# Substitutions in a minibinder against a thioesterase domain-containing protein

The target is a thioesterase domain-containing protein from Alphaproteobacteria.

Target sequence: MNERHKRVSDNTKPDPDTLPPNIQAILRKRSPASAYLGLEFIACDPQAGTVTVAYEASDNLCNLWGGIHGGMVSAMMDDVLSLALGLTIDWGQITPTLELKTSFIQAARPGRLMAHAHVIRRGRSISFAEATLTDAEGTLLATASTTASVVTLKRKK

Starting binder sequence: LPEGAEVIAFMYEGRLIVFAEWPAESEEAFEEFLDRLVEELAKQFEGRPVRVETWYIKNPRGIYQAMIPIRLAPQ

Folding the sequences together gives this model.
């Protein structure tokens, strides 16, 4: 989004009751992994295919040198990318990750981290998305891209 | 609700959306649970006929999970 000068509390924030069902489900029951990472939902735009969240990252995520472990950063990126892909699926579909690539731009420190994800393309059976992770001051910490499959669950007769 | 079952339900665009999970002993037991759950939740439509679509999976931990949109049937 080229308009990063706008505040998060702008009137573009959707009413929670109008959010897509997969997002509403996550808000009501966070996965254990998302809870461990400190997920806080902030906003989404289903038409633009975007999601904004925060991760309240605890010291428990740190490596030996005091920065957040790269694997934990990758987990945050996978988490926000999956939320964005969830904006694009139909009833009874899920989007398992096929590939995740994360670039670690600068060391991430415990505290509040901001993640922004954007759906690049929703294909018939494969989807693509990208995301960024920044600190509270807007410093770029990581970028990621993902390829995910689109899988339909079993239908009960 | 049977022990260990978790259900989330909310309204979206005229549909009641239900996410349910339960570590059922079998697929048959889970499908019976879903039938009872749908009957109970359909009461929110005050006896009007409903259309129900149920999708489910057994996850890697052996827990059955379902997504169930419920809406008024066309007249």
């Amino acid at each position: 989004m080229n308009e990063r000068h706008k505040r998060v509390s702008d009137n573009t924030k959707p009413d929670p009751d109008t959010l897509p069902p997969n997002i509403q489900a996550i808000l009501r029951k966070r996965s254990p992994a998302s809870a461990y990472l400190g997920l806080e939902f902030i906003a989404c735009d289903p038409q633009a295919g975007t999601v904004t969240v925060a991760y309240e990252a605890s010291d428990n995520l740190c490596n030996l040198w005091g920065g957040i472990h790269g694997g934990m950063v990758s987990a945050m990126m996978d988490d926000v990318l999956s939320l964005a892909l969830g904006l694009t699926i139909d009833w009874g579909q899920i989007t398992p990750t096929l590939e995740l690539k994360t670039s670690f731009i600068q060391a991430a420190r415990p505290g509040r981290l901001m993640a922004h994800a954007h759906v690049i393309r929703r294909g018939r059976s494969i989807s693509f998305a990208e995301a960024t992770l920044t600190d509270a001051e807007g410093t770029l910490l990581a970028t990621a891209s993902t390829t995910a499959s689109v899988v339909t669950l079993k239908r009960k007769k | 609700l049977p022990e260990g079952a978790e259900v989330i339900a909310f309204m979206y665009e005229g549909r009641l959306i239900v996410f349910a999970e339960w570590p059922a002993e079998s697929e048959e037991a889970f499908e019976e649970f879903l039938d009872r759950l749908v009957e109970e939740l359909a009461k929110q439509f005050e006896g009007r006929p409903v259309r129900v679509e149920t999708w489910y999976i057994k996850n890697p931990r052996g827990i059955y999970q379902a997504m169930i949109p419920i809406r008024l049937a066309p007249q």

All structures of the binder with its target are computed models, and the binding outcomes drawn from them are predictions rather than measurements.

## Trial 1. Tyr12Met

Tyr12Met, in the binder's first strand, leaves predicted binding about the same. The tyrosine lies across target Thr18, Leu19, Pro20 and Pro21, whereas methionine meets target Gln24. Nearby, binder Phe19 gains contact with target Lys29, while binder Glu6 loses its salt bridge and binder Phe10 leaves target Pro21. These changes may roughly cancel, and the starting sequence remains the working design.

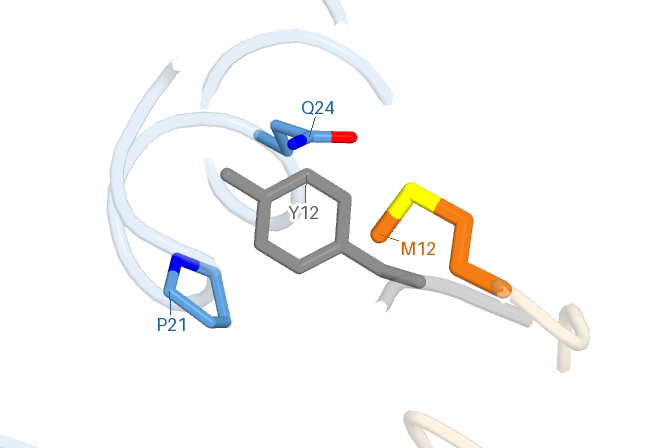
Tyr12Met, with the old binder laid onto the new pose, the old side chain in gray, the new one in orange and target Pro21 and Gln24 in blue. Dashes in these pictures mark polar contacts in a single prediction; the description keeps to bonds found in a majority of the models.

## Trial 2. Phe10Thr

With Phe10Thr, also in the first strand, the binder is predicted to bind more weakly. The phenyl ring rests against target Pro21, Gln24 and Arg28, along one face of a helix. The variant cannot be placed reliably on the target, plausibly because threonine is too short and polar to cover that face. Phenylalanine stays.

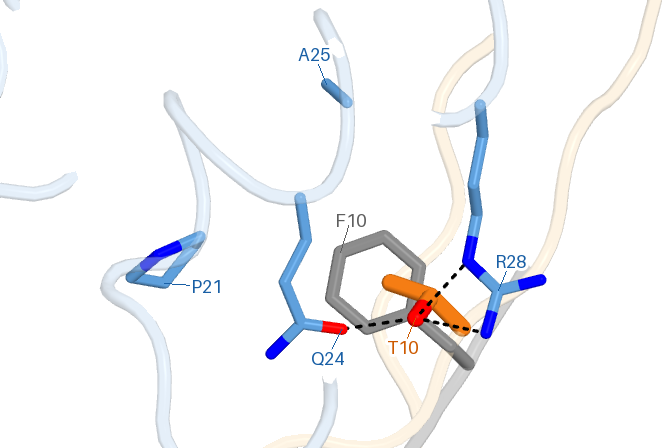
Phe10Thr beside target Pro21, Gln24, Ala25 and Arg28.

## Trial 3. Glu53Gln

The third-strand substitution Glu53Gln is predicted to be tolerated, with no clear gain. Glutamate and glutamine both only graze target Arg155, which suggests that the negative charge contributes little in this design. The substitution is not carried forward.

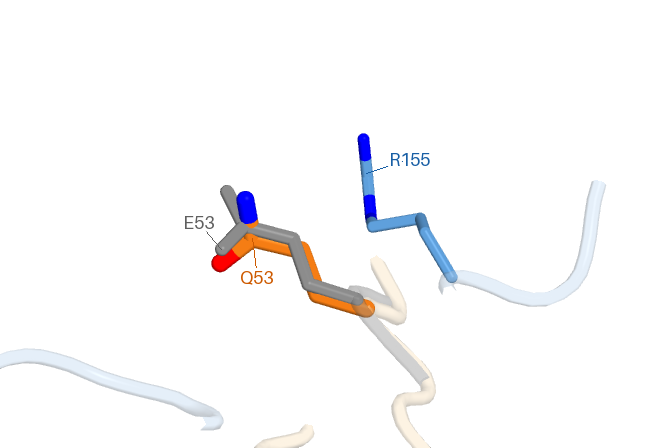
Glu53Gln beside target Arg155.

## Trial 4. Phe10Gln

The calculation disfavors Phe10Gln. The ring's contacts with target Pro21, Gln24 and Arg28 give way to a complex whose arrangement is uncertain. Glutamine is longer than threonine yet also fails to replace phenylalanine, so a broad nonpolar surface probably matters more than reach alone. The working design is unchanged.

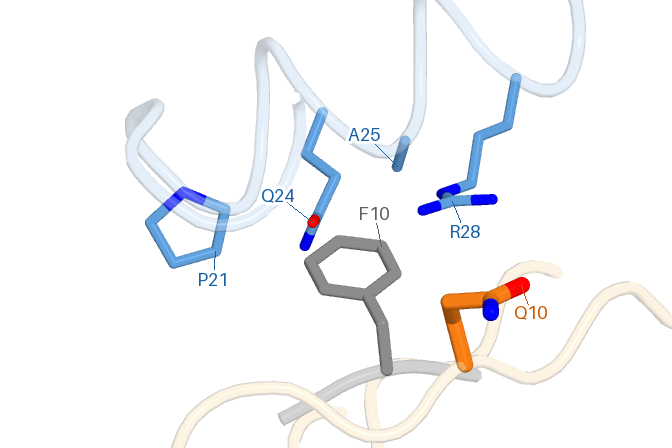
Phe10Gln with target Pro21, Gln24, Ala25 and Arg28.

## Trial 5. Ile17Met

Predicted binding is much stronger with Ile17Met, in the second strand. Isoleucine touches only target Trp91, while methionine spans both Trp91 and target Pro21. Around it, binder Phe10 reaches Trp91, the backbone of binder Val18 forms a hydrogen bond to that tryptophan, and binder Phe19 moves from target Ala25 to Lys29. Binder Tyr12 and Trp55 give up contacts with target Leu19 and Trp91, respectively.

A longer side chain with no branch near the backbone appears to bridge the target's helix and its tryptophan loop, perhaps also letting the strand settle closer. This variant becomes the working design.

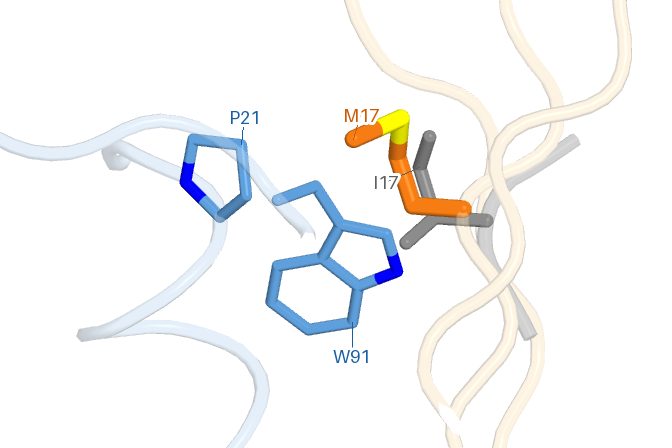
Ile17Met with target Pro21 and Trp91.

## Trial 6. Thr54Ile

Thr54Ile, in the third strand, is predicted to be severely damaging. Both residues lie against target Lys156 and share a backbone hydrogen bond with it, so the local contacts do not explain the result. Farther away, binder Phe10 and Val18 lose their links to target Trp91, and binder Phe19 loses target Lys29, although Phe10 gains target Ala25. The bulkier, nonpolar side chain may alter how the sheet sits. Threonine is retained.

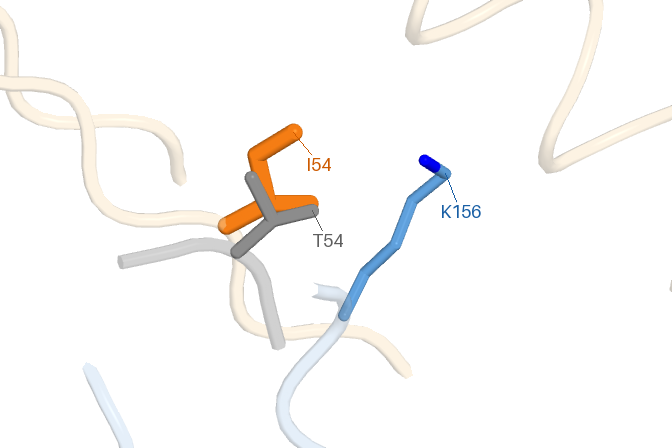
Thr54Ile beside target Lys156.

## Trial 7. Met67Pro

Introducing Met67Pro into the fourth strand makes predicted binding far weaker. Methionine fits against target Trp91, Gly92 and Leu153, and the variant has no dependable placement. Proline lacks both methionine's reach and a backbone amide hydrogen, so it may disturb the strand as well as remove those contacts. The substitution is discarded.

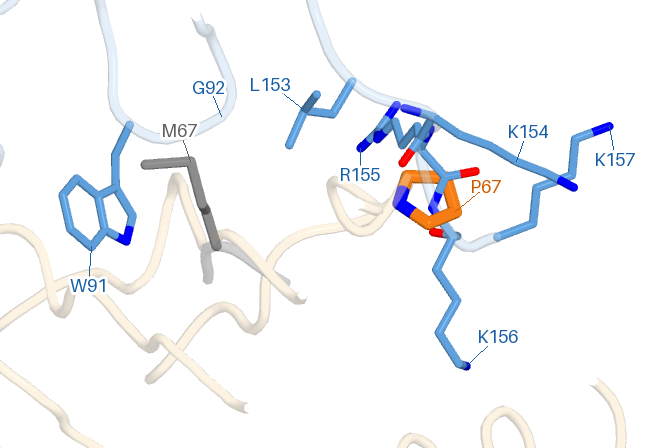
Met67Pro, with the variant laid onto the earlier design's pose, near target Trp91, Gly92 and Leu153 through Lys157.

## Trial 8. Phe19Tyr

Phe19Tyr, in the second strand, is strongly disfavored by the calculation. In the working design this ring contacts target Lys29 and Trp91, but with tyrosine the binding geometry is unresolved. The added hydroxyl may lack room or a hydrogen-bonding partner, though no reliable contacts are available to confirm this. The binder keeps Phe19.

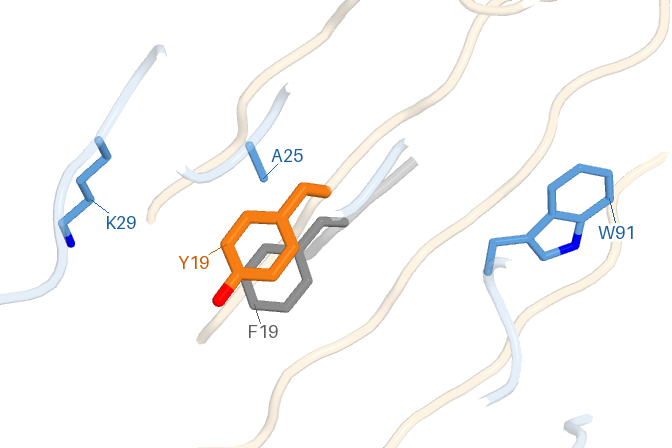
Phe19Tyr with target Ala25, Lys29 and Trp91.

## Trial 9. Phe10Tyr

The Phe10Tyr variant is predicted to bind much more weakly. Tyrosine preserves the contacts with target Pro21, Gln24 and Arg28 and adds a hydrogen bond to the Pro21 backbone. However, it loses target Trp91, and the binder shifts, bringing its Tyr12 onto target Leu19. Accommodating the hydroxyl seems to cost more than the new bond returns. Phenylalanine, which outperforms all three more polar replacements, stays in place.

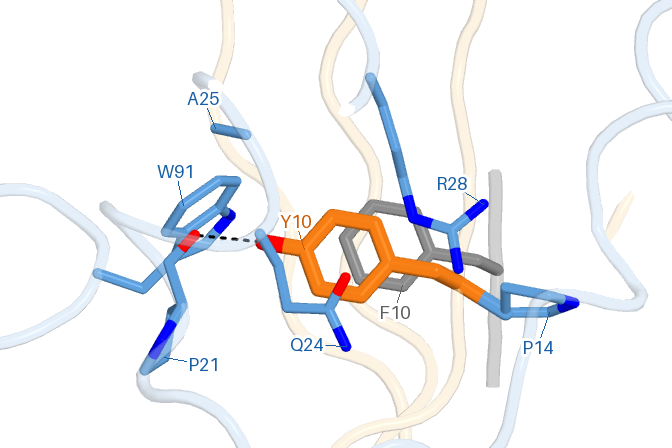
Phe10Tyr, with the old binder laid onto the new pose, among target residues including Pro21, Gln24, Arg28 and Trp91.

## Trial 10. Met67Val

Predicted binding is weaker with Met67Val. Valine still touches target Trp91 but no longer reaches target Gly92 or Leu153. Binder Phe10 and Val18 also lose Trp91, and binder Phe19 loses target Lys29. Because valine generally suits strands, the loss points to a need for side-chain length, which proline also lacks. The working design keeps methionine.

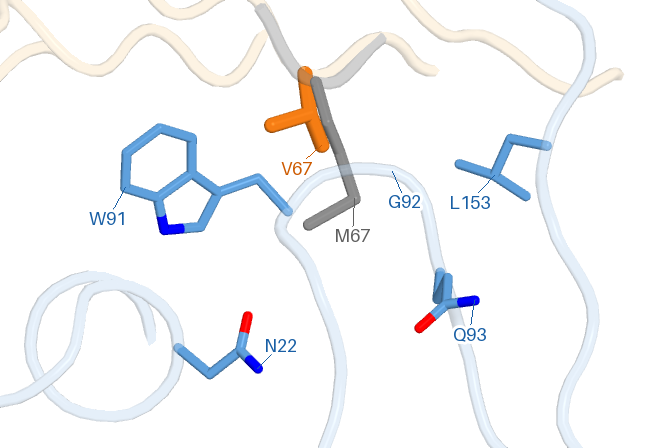
Met67Val with target Asn22, Trp91, Gly92, Gln93 and Leu153.

## Trial 11. Ile8Glu

In the first strand, Ile8Glu is predicted to be highly damaging. Isoleucine lies against target Arg28 and Lys29, whereas the glutamate variant yields no trustworthy arrangement of the complex. Although both target residues carry positive charges, their side chains have long hydrocarbon stems. Nonpolar contact with those stems may be what this position supplies, and isoleucine is retained.

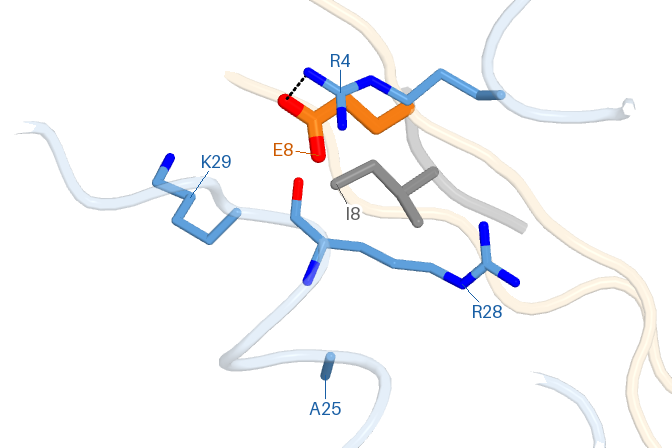
Ile8Glu with target Arg4, Ala25, Arg28 and Lys29.

## Trial 12. Pro69Phe

With Pro69Phe, in the fourth strand, the binder is predicted to bind more tightly. Both residues contact target Trp91. Elsewhere, binder Trp55 gains target Trp91 and Lys154 while leaving Thr152, and binder Phe10 gains target Ala25. The benefit could come from the aromatic ring or from relieving the strand of proline's backbone constraint, and this trial alone cannot separate the two. Pro69Phe joins Ile17Met in the working design.

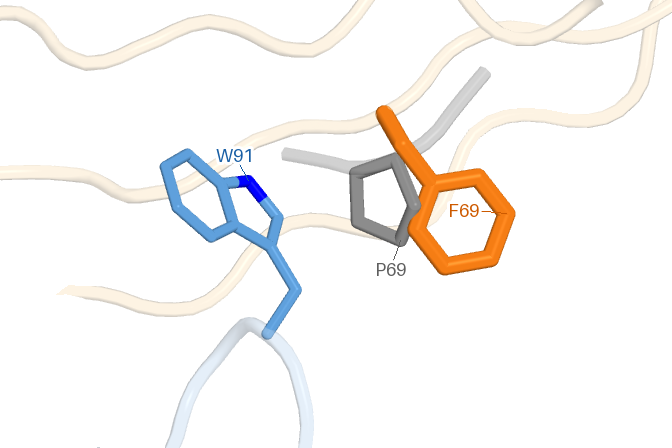
Pro69Phe beside target Trp91.

## Trial 13. Ile57Leu

Ile57Leu, in the third strand, makes little difference to predicted binding. Either isomer meets target Leu153, suggesting that this hydrophobic contact is insensitive to where the side chain branches. Isoleucine remains.

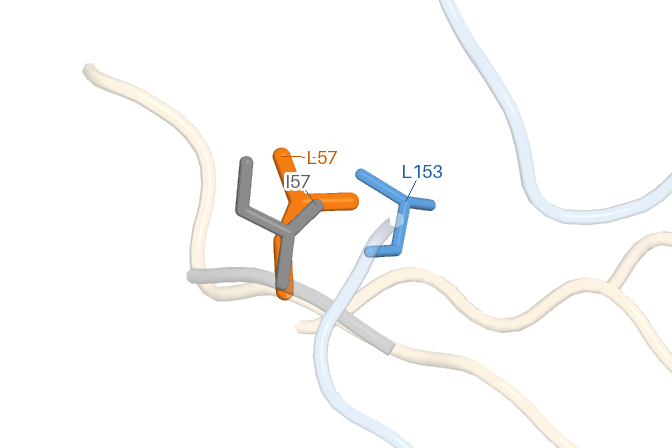
Ile57Leu beside target Leu153.

## Trial 14. Phe69Ala

The calculation neither favors nor disfavors Phe69Ala. Alanine makes only glancing contact with target Trp91, where the ring rested, and binder Glu53 comes against target Arg155. Since so small a residue does about as well, the gain in trial 12 probably owes more to removing proline than to adding a ring. The working design continues with Phe69.

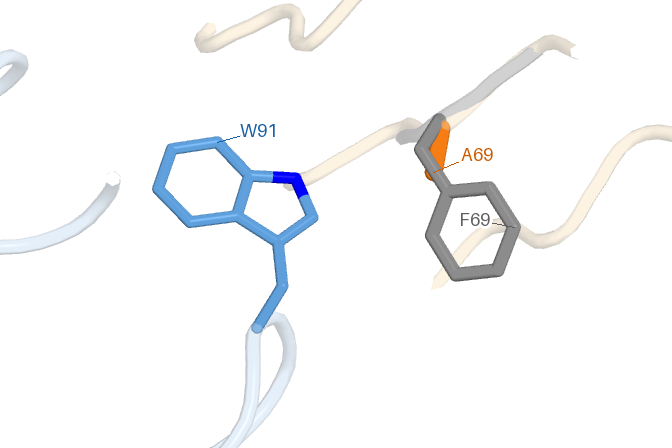
Phe69Ala beside target Trp91.

## Trial 15. Tyr56Asn

Predicted binding becomes far weaker with Tyr56Asn, in the third strand. Asparagine keeps the backbone hydrogen bond with target Lys154 and the contact with target Lys156, but loses tyrosine's additional hydrogen bond and packing with Lys154. The salt bridge from binder Glu27 to Lys154 also disappears, as does the contact of binder Leu34 with Lys156. The large ring likely helps position both lysines against the binder's helix, and it is kept.

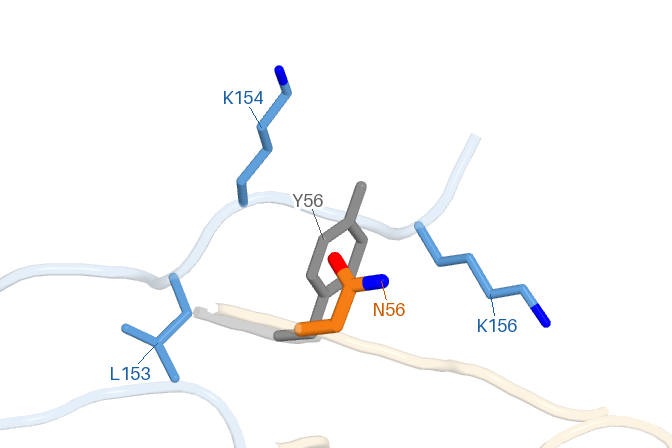
Tyr56Asn with target Leu153, Lys154 and Lys156.

## Trial 16. Leu34Ala

Leu34Ala, in the binder's helix, is disfavored by the calculation. Leucine reaches target Lys156, while alanine has no consistent contact with the target. Binder Glu31 also loses Lys156, and binder Ile8 and Glu21 lose target Lys29. A new backbone hydrogen bond from binder Met11 to target Gln24 and contact between binder Glu53 and target Arg155 apparently do not compensate. Leucine's bulk seems to support Lys156, and the substitution is not adopted.

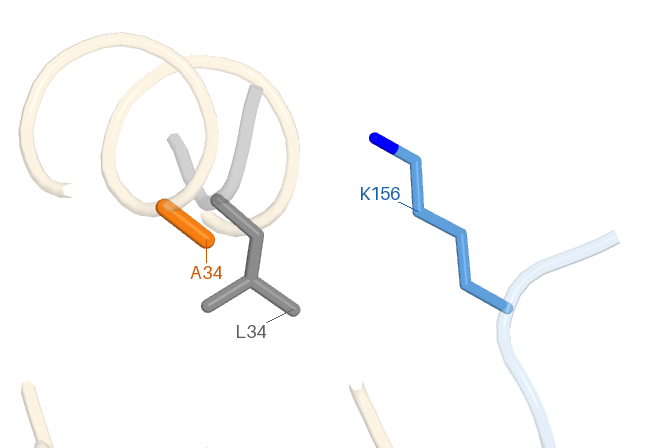
Leu34Ala beside target Lys156.

## Trial 17. Glu6Pro

Early in the first strand, Glu6Pro is predicted to be tolerated without benefit. Glutamate forms a salt bridge with target Lys29, which proline only brushes. The bridge appears dispensable, perhaps because binder Glu21 pairs with the same lysine. The working design is unchanged.

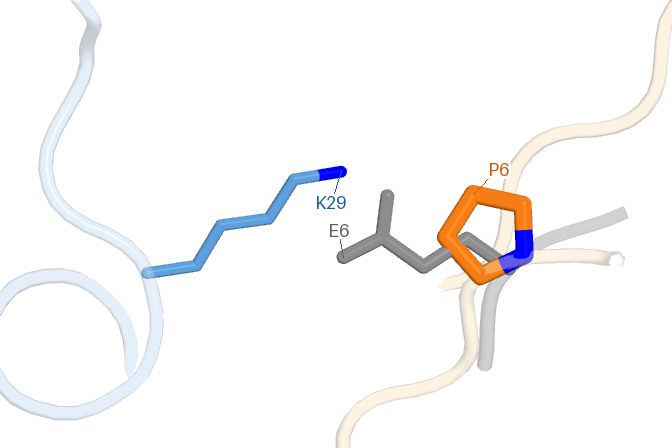
Glu6Pro beside target Lys29.

## Trial 18. Glu6Asn

The Glu6Asn variant is predicted to bind about as tightly as the working design. The salt bridge to target Lys29 again gives way to marginal contact. That two such different uncharged residues are accepted suggests that little depends on this charge. Glutamate is left in place.

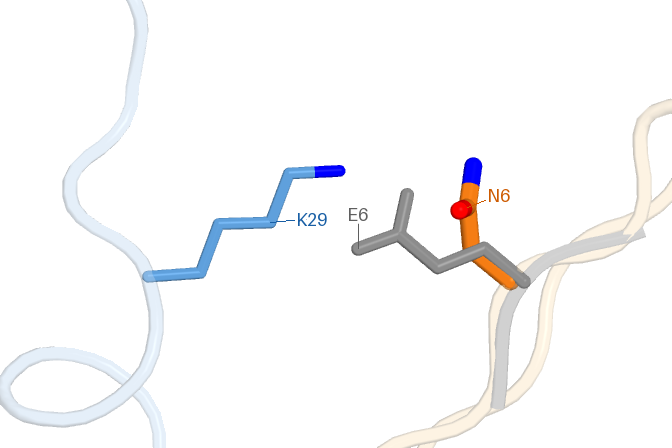
Glu6Asn beside target Lys29.

## Trial 19. Met17Tyr

Met17Tyr leaves predicted binding essentially level. Like methionine, tyrosine contacts both target Pro21 and Trp91, while binder Tyr12 gains target Thr18 and binder Phe69 loses Trp91. Spanning Pro21 and Trp91, which isoleucine does not do, seems more important than the exact chemistry of the side chain. Methionine is retained.

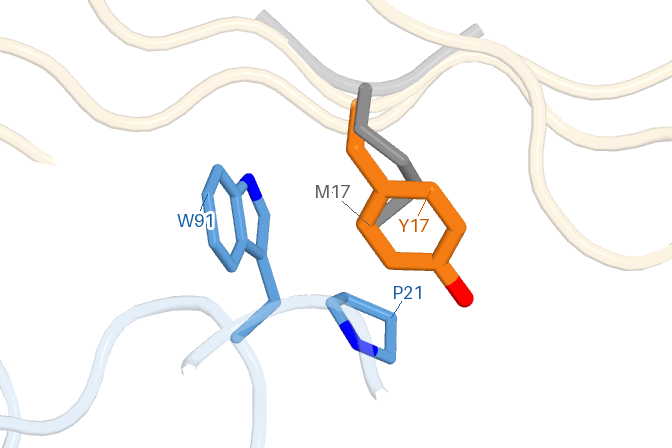
Met17Tyr with target Pro21 and Trp91.

## The final design and what the target favors

The best design overall is that of trial 12, which carries Ile17Met and Pro69Phe and is predicted to bind much more tightly than the starting binder.

Final binder sequence: LPEGAEVIAFMYEGRLMVFAEWPAESEEAFEEFLDRLVEELAKQFEGRPVRVETWYIKNPRGIYQAMIFIRLAPQ

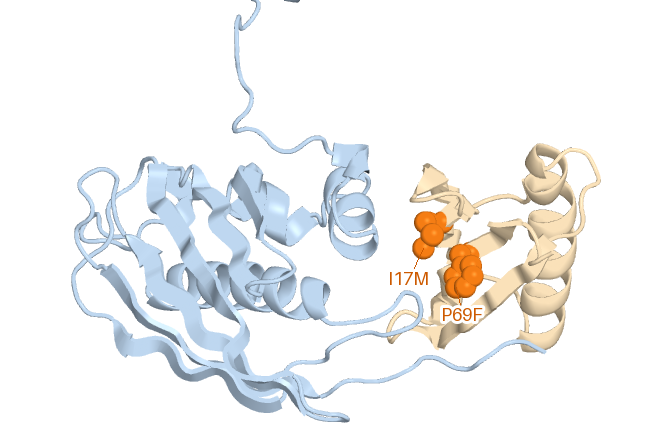
The whole final complex, with the target in pale blue, the binder in pale orange and the side chains introduced by Ile17Met and Pro69Phe as orange spheres.

The predictions favor a largely nonpolar sheet surface covering target Trp91 and the stretch from Pro21 to Lys29. On the binder, this means isoleucine rather than an acid at position 8, phenylalanine at 10 and 19, and a side chain at 17, such as methionine or tyrosine, that reaches both target Pro21 and Trp91. Binder position 67 is best served by the long methionine, which extends to target Gly92 and Leu153. At binder position 69, a large or a small residue appears preferable to proline.

The predictions also favor preserving the grip on target Leu153 through Lys156. Binder Thr54 and Tyr56 pair with this segment's backbone, and their side chains matter too: the small polar threonine and the large aromatic tyrosine are both preferred to the replacements tried. Binder Leu34 adds hydrophobic bulk against target Lys156, and binder Glu27 and Asp35 supply salt bridges whose importance is not tested directly.

Binder positions 6, 12, 53 and 57 accept the substitutions tried. The changes to avoid, according to the calculation, are added hydroxyls on binder Phe10 or Phe19, polar replacements at 8 or 10, isoleucine at 54, shorter side chains at 34, 56 or 67, and proline at 67 or 69.